# Fitting an antibody to a saccharopine dehydrogenase-like protein

The surface this antibody covers is a patch of strands and loops beside an acidic helix, offering exposed backbone, nonpolar side chains and scattered charges. It belongs to a saccharopine dehydrogenase-like C-terminal domain-containing protein from Actinomycetes.

Target sequence: MAFFGGLGDLLAIAAMGDWTAADEVHVAYGLSSWRPTAGTRAAGTVSRERRDGRRVRFTGGKLEYHRDALPSLTWTFPEPMGVRPVLGEFSMADVVTIPSHLAVPEVRSYMTVEAAEDLSAPDTPAPAAADERGRSDQTFLVDVVVRSGGRERRATASGRDIYAVSAPLAVEAVGRILTGRTRTTGMAAAGEMFDAADFLHALAAHLSFDLCR

Starting antibody Fv: VH: EVQLQESGPSLVKPSQTLSLTCSVTGDSVSRNSWSWIRKFPGNKLEYMGYIDPDDNIDYHPSLKSRISITRDTSKNQHYLQLSSVTTEDTATYYCANNLLAYWGEGTLVTVSA VL: DIVLTQSPATLSVTPGDSVSLSCRASQSIYDNLHWYQQKSHESPRLLIKYTSKLLSGIPSRFSGSGSGTDFTLSINSVETEDFGMYFCQQNKKLPLTFGGGTKLEIK

Structure prediction before any mutation:
Amino acid sequence: MAFFGGLGDLLAIAAMGDWTAADEVHVAYGLSSWRPTAGTRAAGTVSRERRDGRRVRFTGGKLEYHRDALPSLTWTFPEPMGVRPVLGEFSMADVVTIPSHLAVPEVRSYMTVEAAEDLSAPDTPAPAAADERGRSDQTFLVDVVVRSGGRERRATASGRDIYAVSAPLAVEAVGRILTGRTRTTGMAAAGEMFDAADFLHALAAHLSFDLCR
Amino acid sequence: EVQLQESGPSLVKPSQTLSLTCSVTGDSVSRNSWSWIRKFPGNKLEYMGYIDPDDNIDYHPSLKSRISITRDTSKNQHYLQLSSVTTEDTATYYCANNLLAYWGEGTLVTVSA
Amino acid sequence: DIVLTQSPATLSVTPGDSVSLSCRASQSIYDNLHWYQQKSHESPRLLIKYTSKLLSGIPSRFSGSGSGTDFTLSINSVETEDFGMYFCQQNKKLPLTFGGGTKLEIK
């Protein structure tokens, strides 16, 4: 379970609530900066090589590979992030994991331009601790919008240092598996395996979130 | 390299509709968001609105009843229409990208009888 | 609408002087403040985004600081090409708004 692909999936399920299907799911990542670890860079390189340099999006109920330039648009995040330019159709695990278990023909991920530029720069330094606990000063918001039949529901999570949140996510997931608090057995997406709202509330020491519309 | 160029009439009569074209080179109108801004005499800048790749629109509330922003992806152009103009709409009109980092050259539009 | 108030309206200086231009927001905009330069007969040019992030190609004599409601653009050792209008702009919320501008002119 990683920050990317795990948290977005849980938020999507929480936003769905009692809906069993939706027309669209949008997952927007509002990062103040993105200083990738060596592992993140290596994973990105392998993913690009396996895709032959192509980008991915989920549209029309299918995973689509393409070489189009990413769309640039505006996303209004909750405070303090505010109105930010984002790159749409960003190639994230969400466009694979969410439609693997939700009946949704359109899944789009978005990344703030500032974070995308940080990731692309070859000389971007690795994360640096900014406090006594080794956490960086990076802030993040994950803003998930689900739409169906002209209606919209939203779930948001925020916090500090995306890499510092990954371990609590993994520990919670392992704890639930070991105690039988899962909806499935074997390997599954986080939103499929767990009660999303309950899982997210268990992480309240690490995340601030708003699971209401 | 992204370049933006405004075109349209430099003189419009009161009560008419102001229509401007923004031609884009070096980027795709269909995959990006595009904005309009105007600069009044006296150096006051006003953000007017934008259109995004999904045809979602945001307009400045003071203009909402009179403004229309549209696009033609086959021509790689986007357009501003402002209806029922008055002399107070005299300004230099600019198109810009979503980030307001790239601006066109601007075109002065005078509203006068 | 978030109102941005720039001061002074006009600043007359000699090349080589160092100057500071003020922008004040009607409510906290956190770091969502950007600075533009507009010279006569030219389009606005983005200098600084998010309070202090200098754009590529902008001279290092320009810098930005502040947070919340009070922001400053500083020019160390003004050069002749720096004369013109300077605007601040916020992106905390829609509609995006600009300050009234500061004219930097030769003394």

Structures and outcomes alike come from computation, with no assay behind them. Numbering runs sequentially along each chain rather than following an antibody scheme. Binder residues are marked heavy or light, and all others are the target's. Each variant is made from, and compared with, the best design so far: the incumbent.

## Light D31->G + light N32->A

Does this pair raise, lower or preserve binding? It lowers predicted binding sharply.

In CDR-L1, light D31 forms a salt bridge with target R84, while light N32 hydrogen-bonds to R84 and the backbone of P80. Glycine and alanine cannot supply those side-chain bonds, which may be why the variant has no reliable placement on the target. The starting design stays.

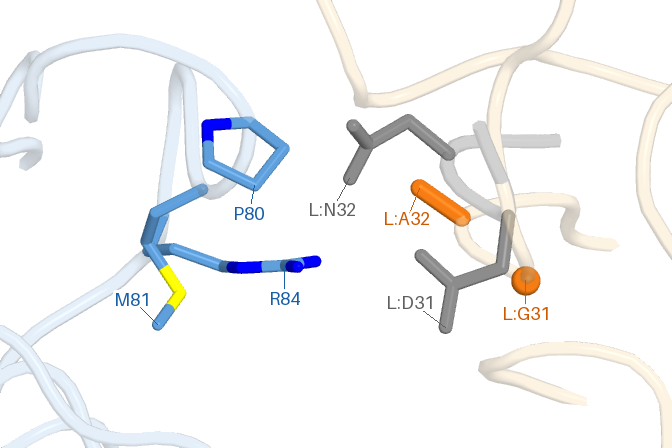
Light D31->G + light N32->A near target P80, M81 and R84, with old side chains gray, new ones orange and target residues blue. Each close-up shows one of several predicted models, with close polar atoms joined by dashes; the text counts only contacts that most of the models share.

## Heavy R31->V + light L94->I

Is this variant an upgrade over the incumbent? No, it is a predicted downgrade.

Heavy R31 rests against target P71 and bonds to the backbones of A69 and S72, while light L94 touches V83. Valine lacks arginine's reach and polar tip, and isoleucine branches closer to the backbone than leucine. Either could spoil the fit, but the new contacts are uncertain. Neither replacement is kept.

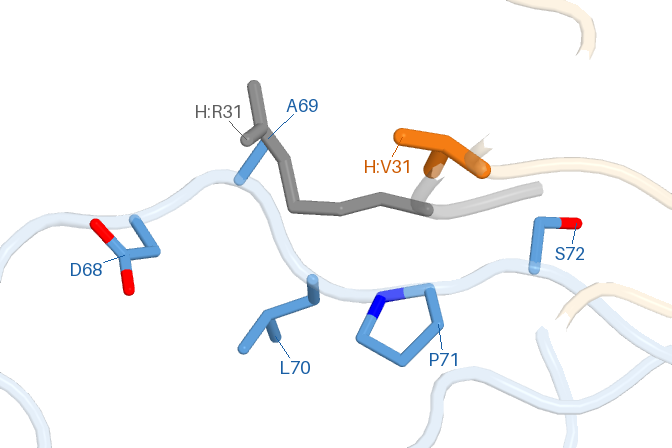
Heavy R31->V beside target residues D68 through S72.

## Heavy P53->A + heavy A101->Y

Would these replacements tighten or loosen the grip? Tighten it, as modelled.

Heavy A101 has no steady partner, but tyrosine reaches from CDR-H3 to hydrogen-bond with target E114. Heavy A53 only grazes P71, where proline sat snugly. Heavy D52 and heavy D54 now lie against L73, while heavy N98 leaves it and heavy N32 loses its bond to the S72 backbone. The link to the helix, a more flexible CDR-H2, or both may help. This variant becomes the incumbent.

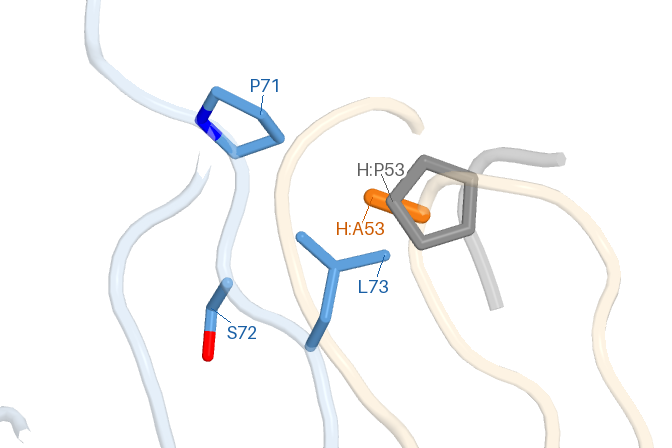
Heavy P53->A beside target P71, S72 and L73.

## Heavy S33->Y + light L94->F

Would this variant be a stronger or a weaker candidate? Much weaker, the prediction suggests.

Heavy S33 hydrogen-bonds to the backbone of target S72, and light L94 meets V83. Aromatic rings may crowd these close contacts, although no dependable bound structure emerges to confirm it. Both are dropped.

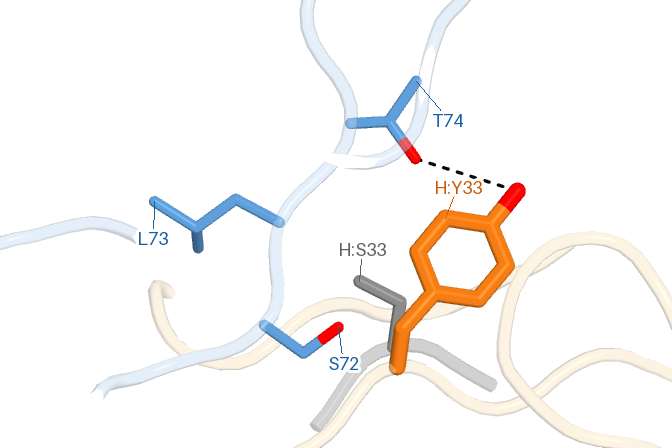
Heavy S33->Y near target S72, L73 and T74.

## Heavy R31->H + light Y30->R

What happens to binding with this pair? It is predicted to get far weaker.

In the incumbent, heavy R31 forms a salt bridge with target E89, despite the like charge of R57 nearby. Histidine is shorter and mostly neutral. Light Y30 hydrogen-bonds to E79 and lies against E79 and P80, a fit that flexible arginine may not reproduce. The variant's position is unresolved, and the incumbent stands.

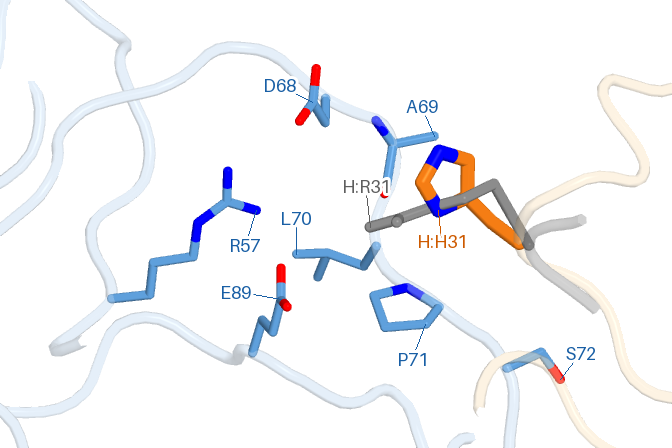
Heavy R31->H among target R57, A69, P71, S72 and E89.

## Heavy D54->V + light Y30->R

Consider these two replacements: do they raise, lower or preserve binding? They lower computed binding greatly.

Heavy D54 touches nonpolar L73 and light Y30 bonds to acidic E79, so valine and arginine look chemically reasonable. Yet no convincing complex forms, and the pair is discarded. Light Y30->R, shared with the previous variant, is a suspect: an opposite charge may not make up for a ring lying against P80.

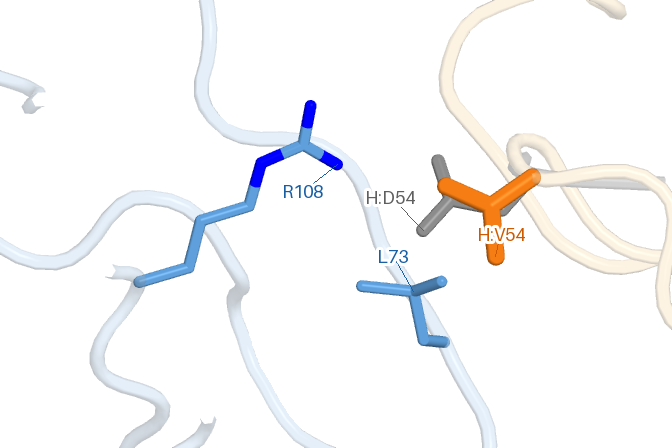
Heavy D54->V near target L73 and R108, with the variant laid onto the earlier design's pose.

## Heavy N98->S + light K49->Y

Is binding raised, lowered or preserved here? Lowered, by a wide predicted margin.

Light K49, a framework residue, forms salt bridges with target E114 and E117. Tyrosine removes the charge that suits this helix. Serine may also be too short to keep the hydrogen bond from heavy N98 to S72. With the new arrangement uncertain, either loss could matter. The incumbent holds.

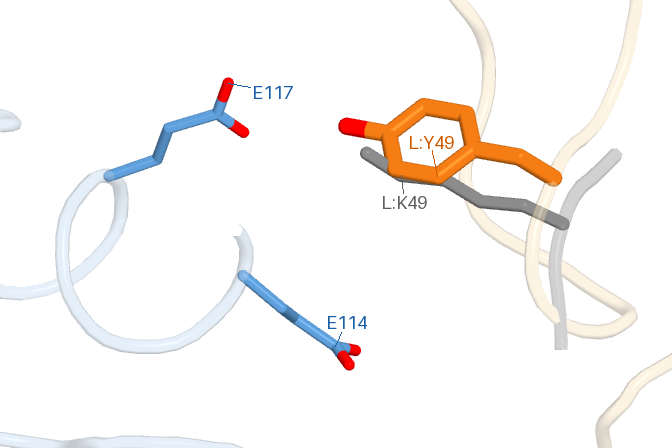
Light K49->Y beside target E114 and E117.

## Heavy L99->M + light N91->I

Is this pair an upgrade for binding? No, it is a steep downgrade in the prediction.

Heavy L99 nestles against target V83, R84 and P85, and light N91 hydrogen-bonds with the V83 backbone. Longer methionine or bulky, nonpolar isoleucine might disturb the approach to this strand, but there is no trustworthy placement to tell which. Neither carries forward.

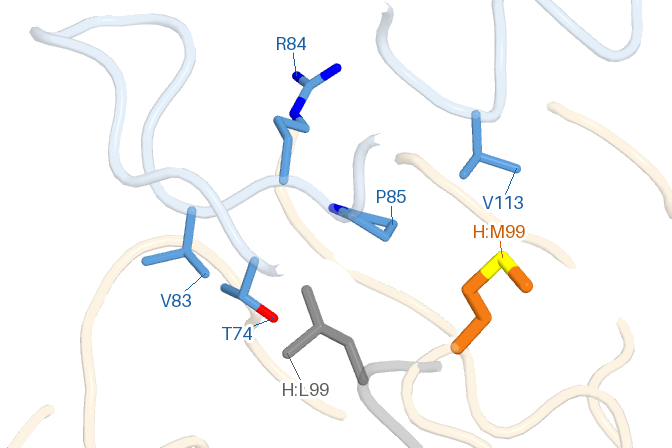
Heavy L99->M among target T74, V83, R84, P85 and V113.

## Heavy D58->N + light N91->V

Would this combination tighten or loosen the grip? It is expected to tighten it.

Light V91 gives up asparagine's bonds to V83 and only brushes it. Heavy position 58 has no steady target contact before or after, so the local contacts do not explain the gain. Elsewhere, heavy S33 adds a hydrogen bond and close contact with S72, and heavy A53 pairs backbones with S72. That reseating may help, as may shedding a negative charge. This is the new incumbent.

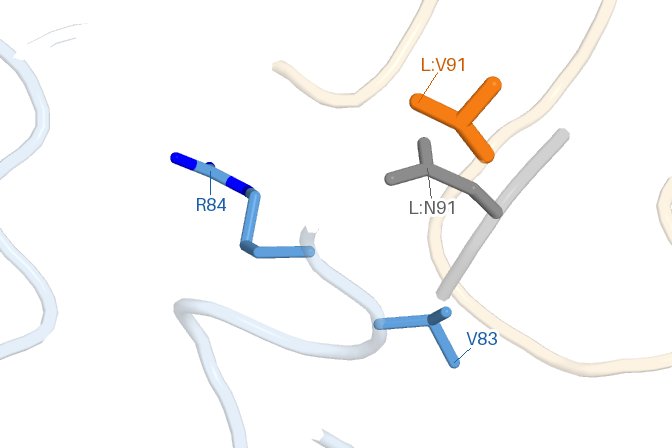
Light N91->V beside target V83 and R84.

## Heavy L99->V + light K92->Q

Would this be a stronger or a weaker candidate? Neither; its predicted binding seems equivalent.

Heavy V99 keeps target P85 but no longer reaches V113. Light Q92 loses lysine's salt bridge to E79 and backbone bond to V83. Several hydrogen bonds also go, including heavy Y101 to E117. In possible compensation, light V91 gains a backbone bond with V83, and light L96 settles against the same residue. The incumbent remains.

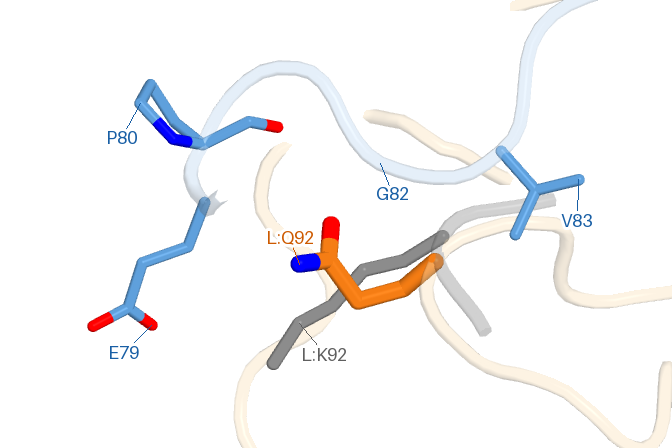
Light K92->Q near target E79, P80, G82 and V83.

## Heavy A53->I + light Y50->W

What happens if we go with these larger side chains? Modelled binding gets weaker.

Light W50 keeps tyrosine's contacts with R84 and E114 and adds P85. Heavy I53 still touches P71 but loses the backbone bond to S72. Heavy S33 trades its hold on S72 for a backbone pairing, and heavy N98 replaces heavy D52 against L73. This rearrangement may cost more than the larger ring earns. Both replacements are set aside.

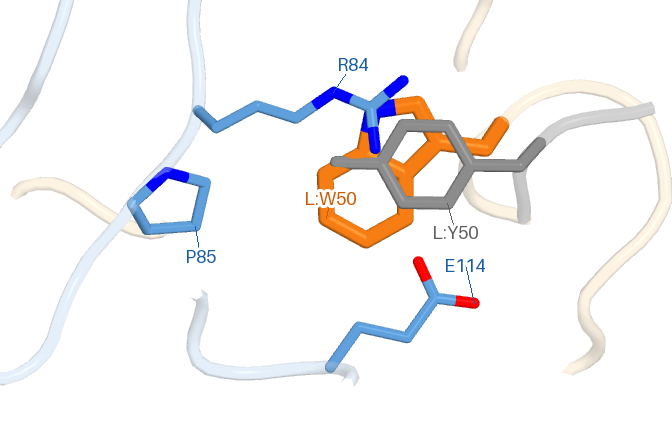
Light Y50->W beside target R84, P85 and E114.

## Heavy R31->Y + light Y50->W

Consider this aromatic pair: does it raise, lower or preserve binding? It lowers predicted binding severely.

Tyrosine cannot reproduce the salt bridge from heavy R31 to E89, and tryptophan again enlarges light Y50 against R84 and E114. The antibody finds no clear seat. Losing arginine plausibly contributes, though tryptophan may share the blame. The incumbent is unchanged.

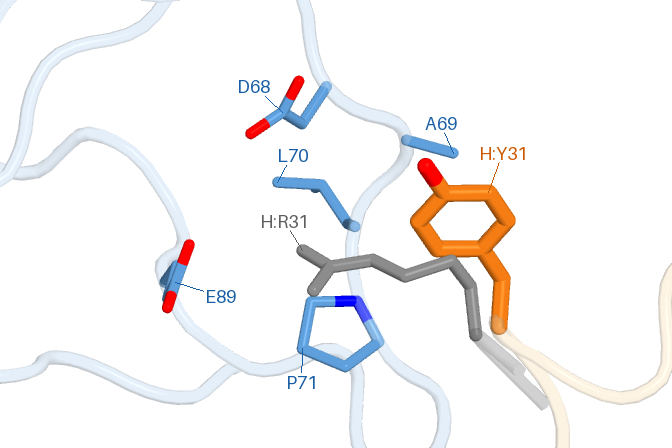
Heavy R31->Y near target D68, A69, L70, P71 and E89.

## Heavy N32->G + light Y30->R

Does this variant raise, lower or preserve binding? It lowers it substantially, as computed.

Glycine removes the heavy N32 side chain beside S72, and arginine replaces the light Y30 ring against E79 and P80. No new contacts can be assigned with confidence. Light Y30->R has now fared badly with three different partners, suggesting that the tyrosine matters. The pair is not adopted.

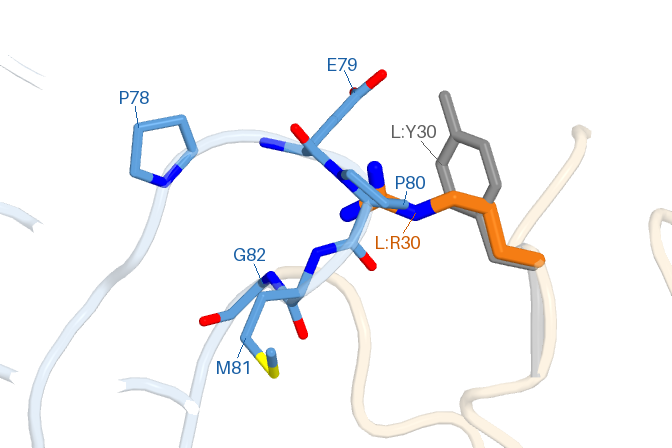
Light Y30->R beside target residues P78 through G82, with the variant laid onto the earlier design's pose.

## Heavy N32->G + light K92->L

Is this combination an upgrade over the incumbent? Yes, it is a predicted upgrade.

Heavy G32 only skims S72, where asparagine made closer contact. Light L92 loses the salt bridge to E79 but still lies against it and keeps the backbone bond to V83. Light K93 takes over the E79 bridge, and light K53 gains one with D118 while losing a bond to the backbone of target S32. These charge pairs may explain the gain, though neither replacement is tested alone. Both are kept.

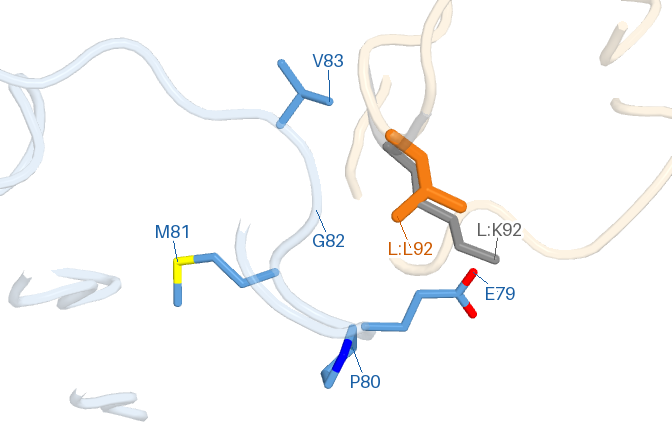
Light K92->L beside target residues E79 through V83.

## What this target wants

The best design carries heavy N32->G + heavy P53->A + heavy D58->N + heavy A101->Y + light N91->V + light K92->L. Its predicted binding is far better than the starting design's, with moderate confidence in the modelled interface.

Final sequence: VH: EVQLQESGPSLVKPSQTLSLTCSVTGDSVSRGSWSWIRKFPGNKLEYMGYIDADDNINYHPSLKSRISITRDTSKNQHYLQLSSVTTEDTATYYCANNLLYYWGEGTLVTVSA VL: DIVLTQSPATLSVTPGDSVSLSCRASQSIYDNLHWYQQKSHESPRLLIKYTSKLLSGIPSRFSGSGSGTDFTLSINSVETEDFGMYFCQQVLKLPLTFGGGTKLEIK

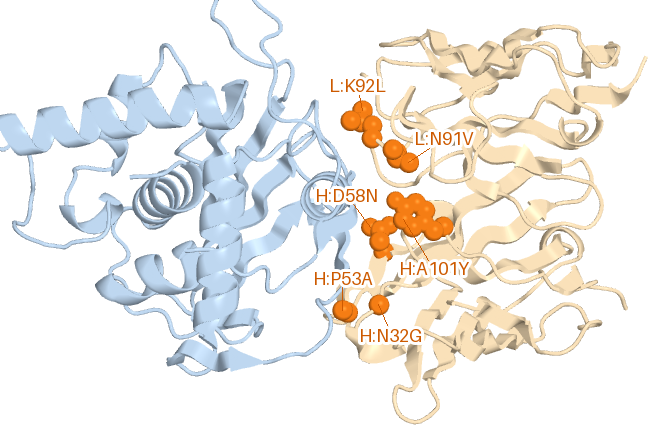
The whole final complex, with the target pale blue, the binder pale orange and side chains that differ from the start as orange spheres.

Along target A69 to T74, the predictions favor hydrogen bonds to exposed backbone, with arginine at heavy 31 also reaching E89 and small residues at heavy 32, 33 and 53. Around E79 to P85, they favor tyrosine at light 30, aspartate and asparagine at light 31 and 32 for R84, and leucines at light 92, light 94 and heavy 99. Light K93 supplies the charge for E79. The acidic helix suits lysines at light 49 and 53 and tyrosines at light 50 and heavy 101.

Because replacements come in pairs, these preferences are inferences. The predictions argue against replacing heavy R31, putting arginine at light 30, stripping away the partners of R84 or the helix, and adding bulk at heavy 33, heavy 53, light 50 or light 94.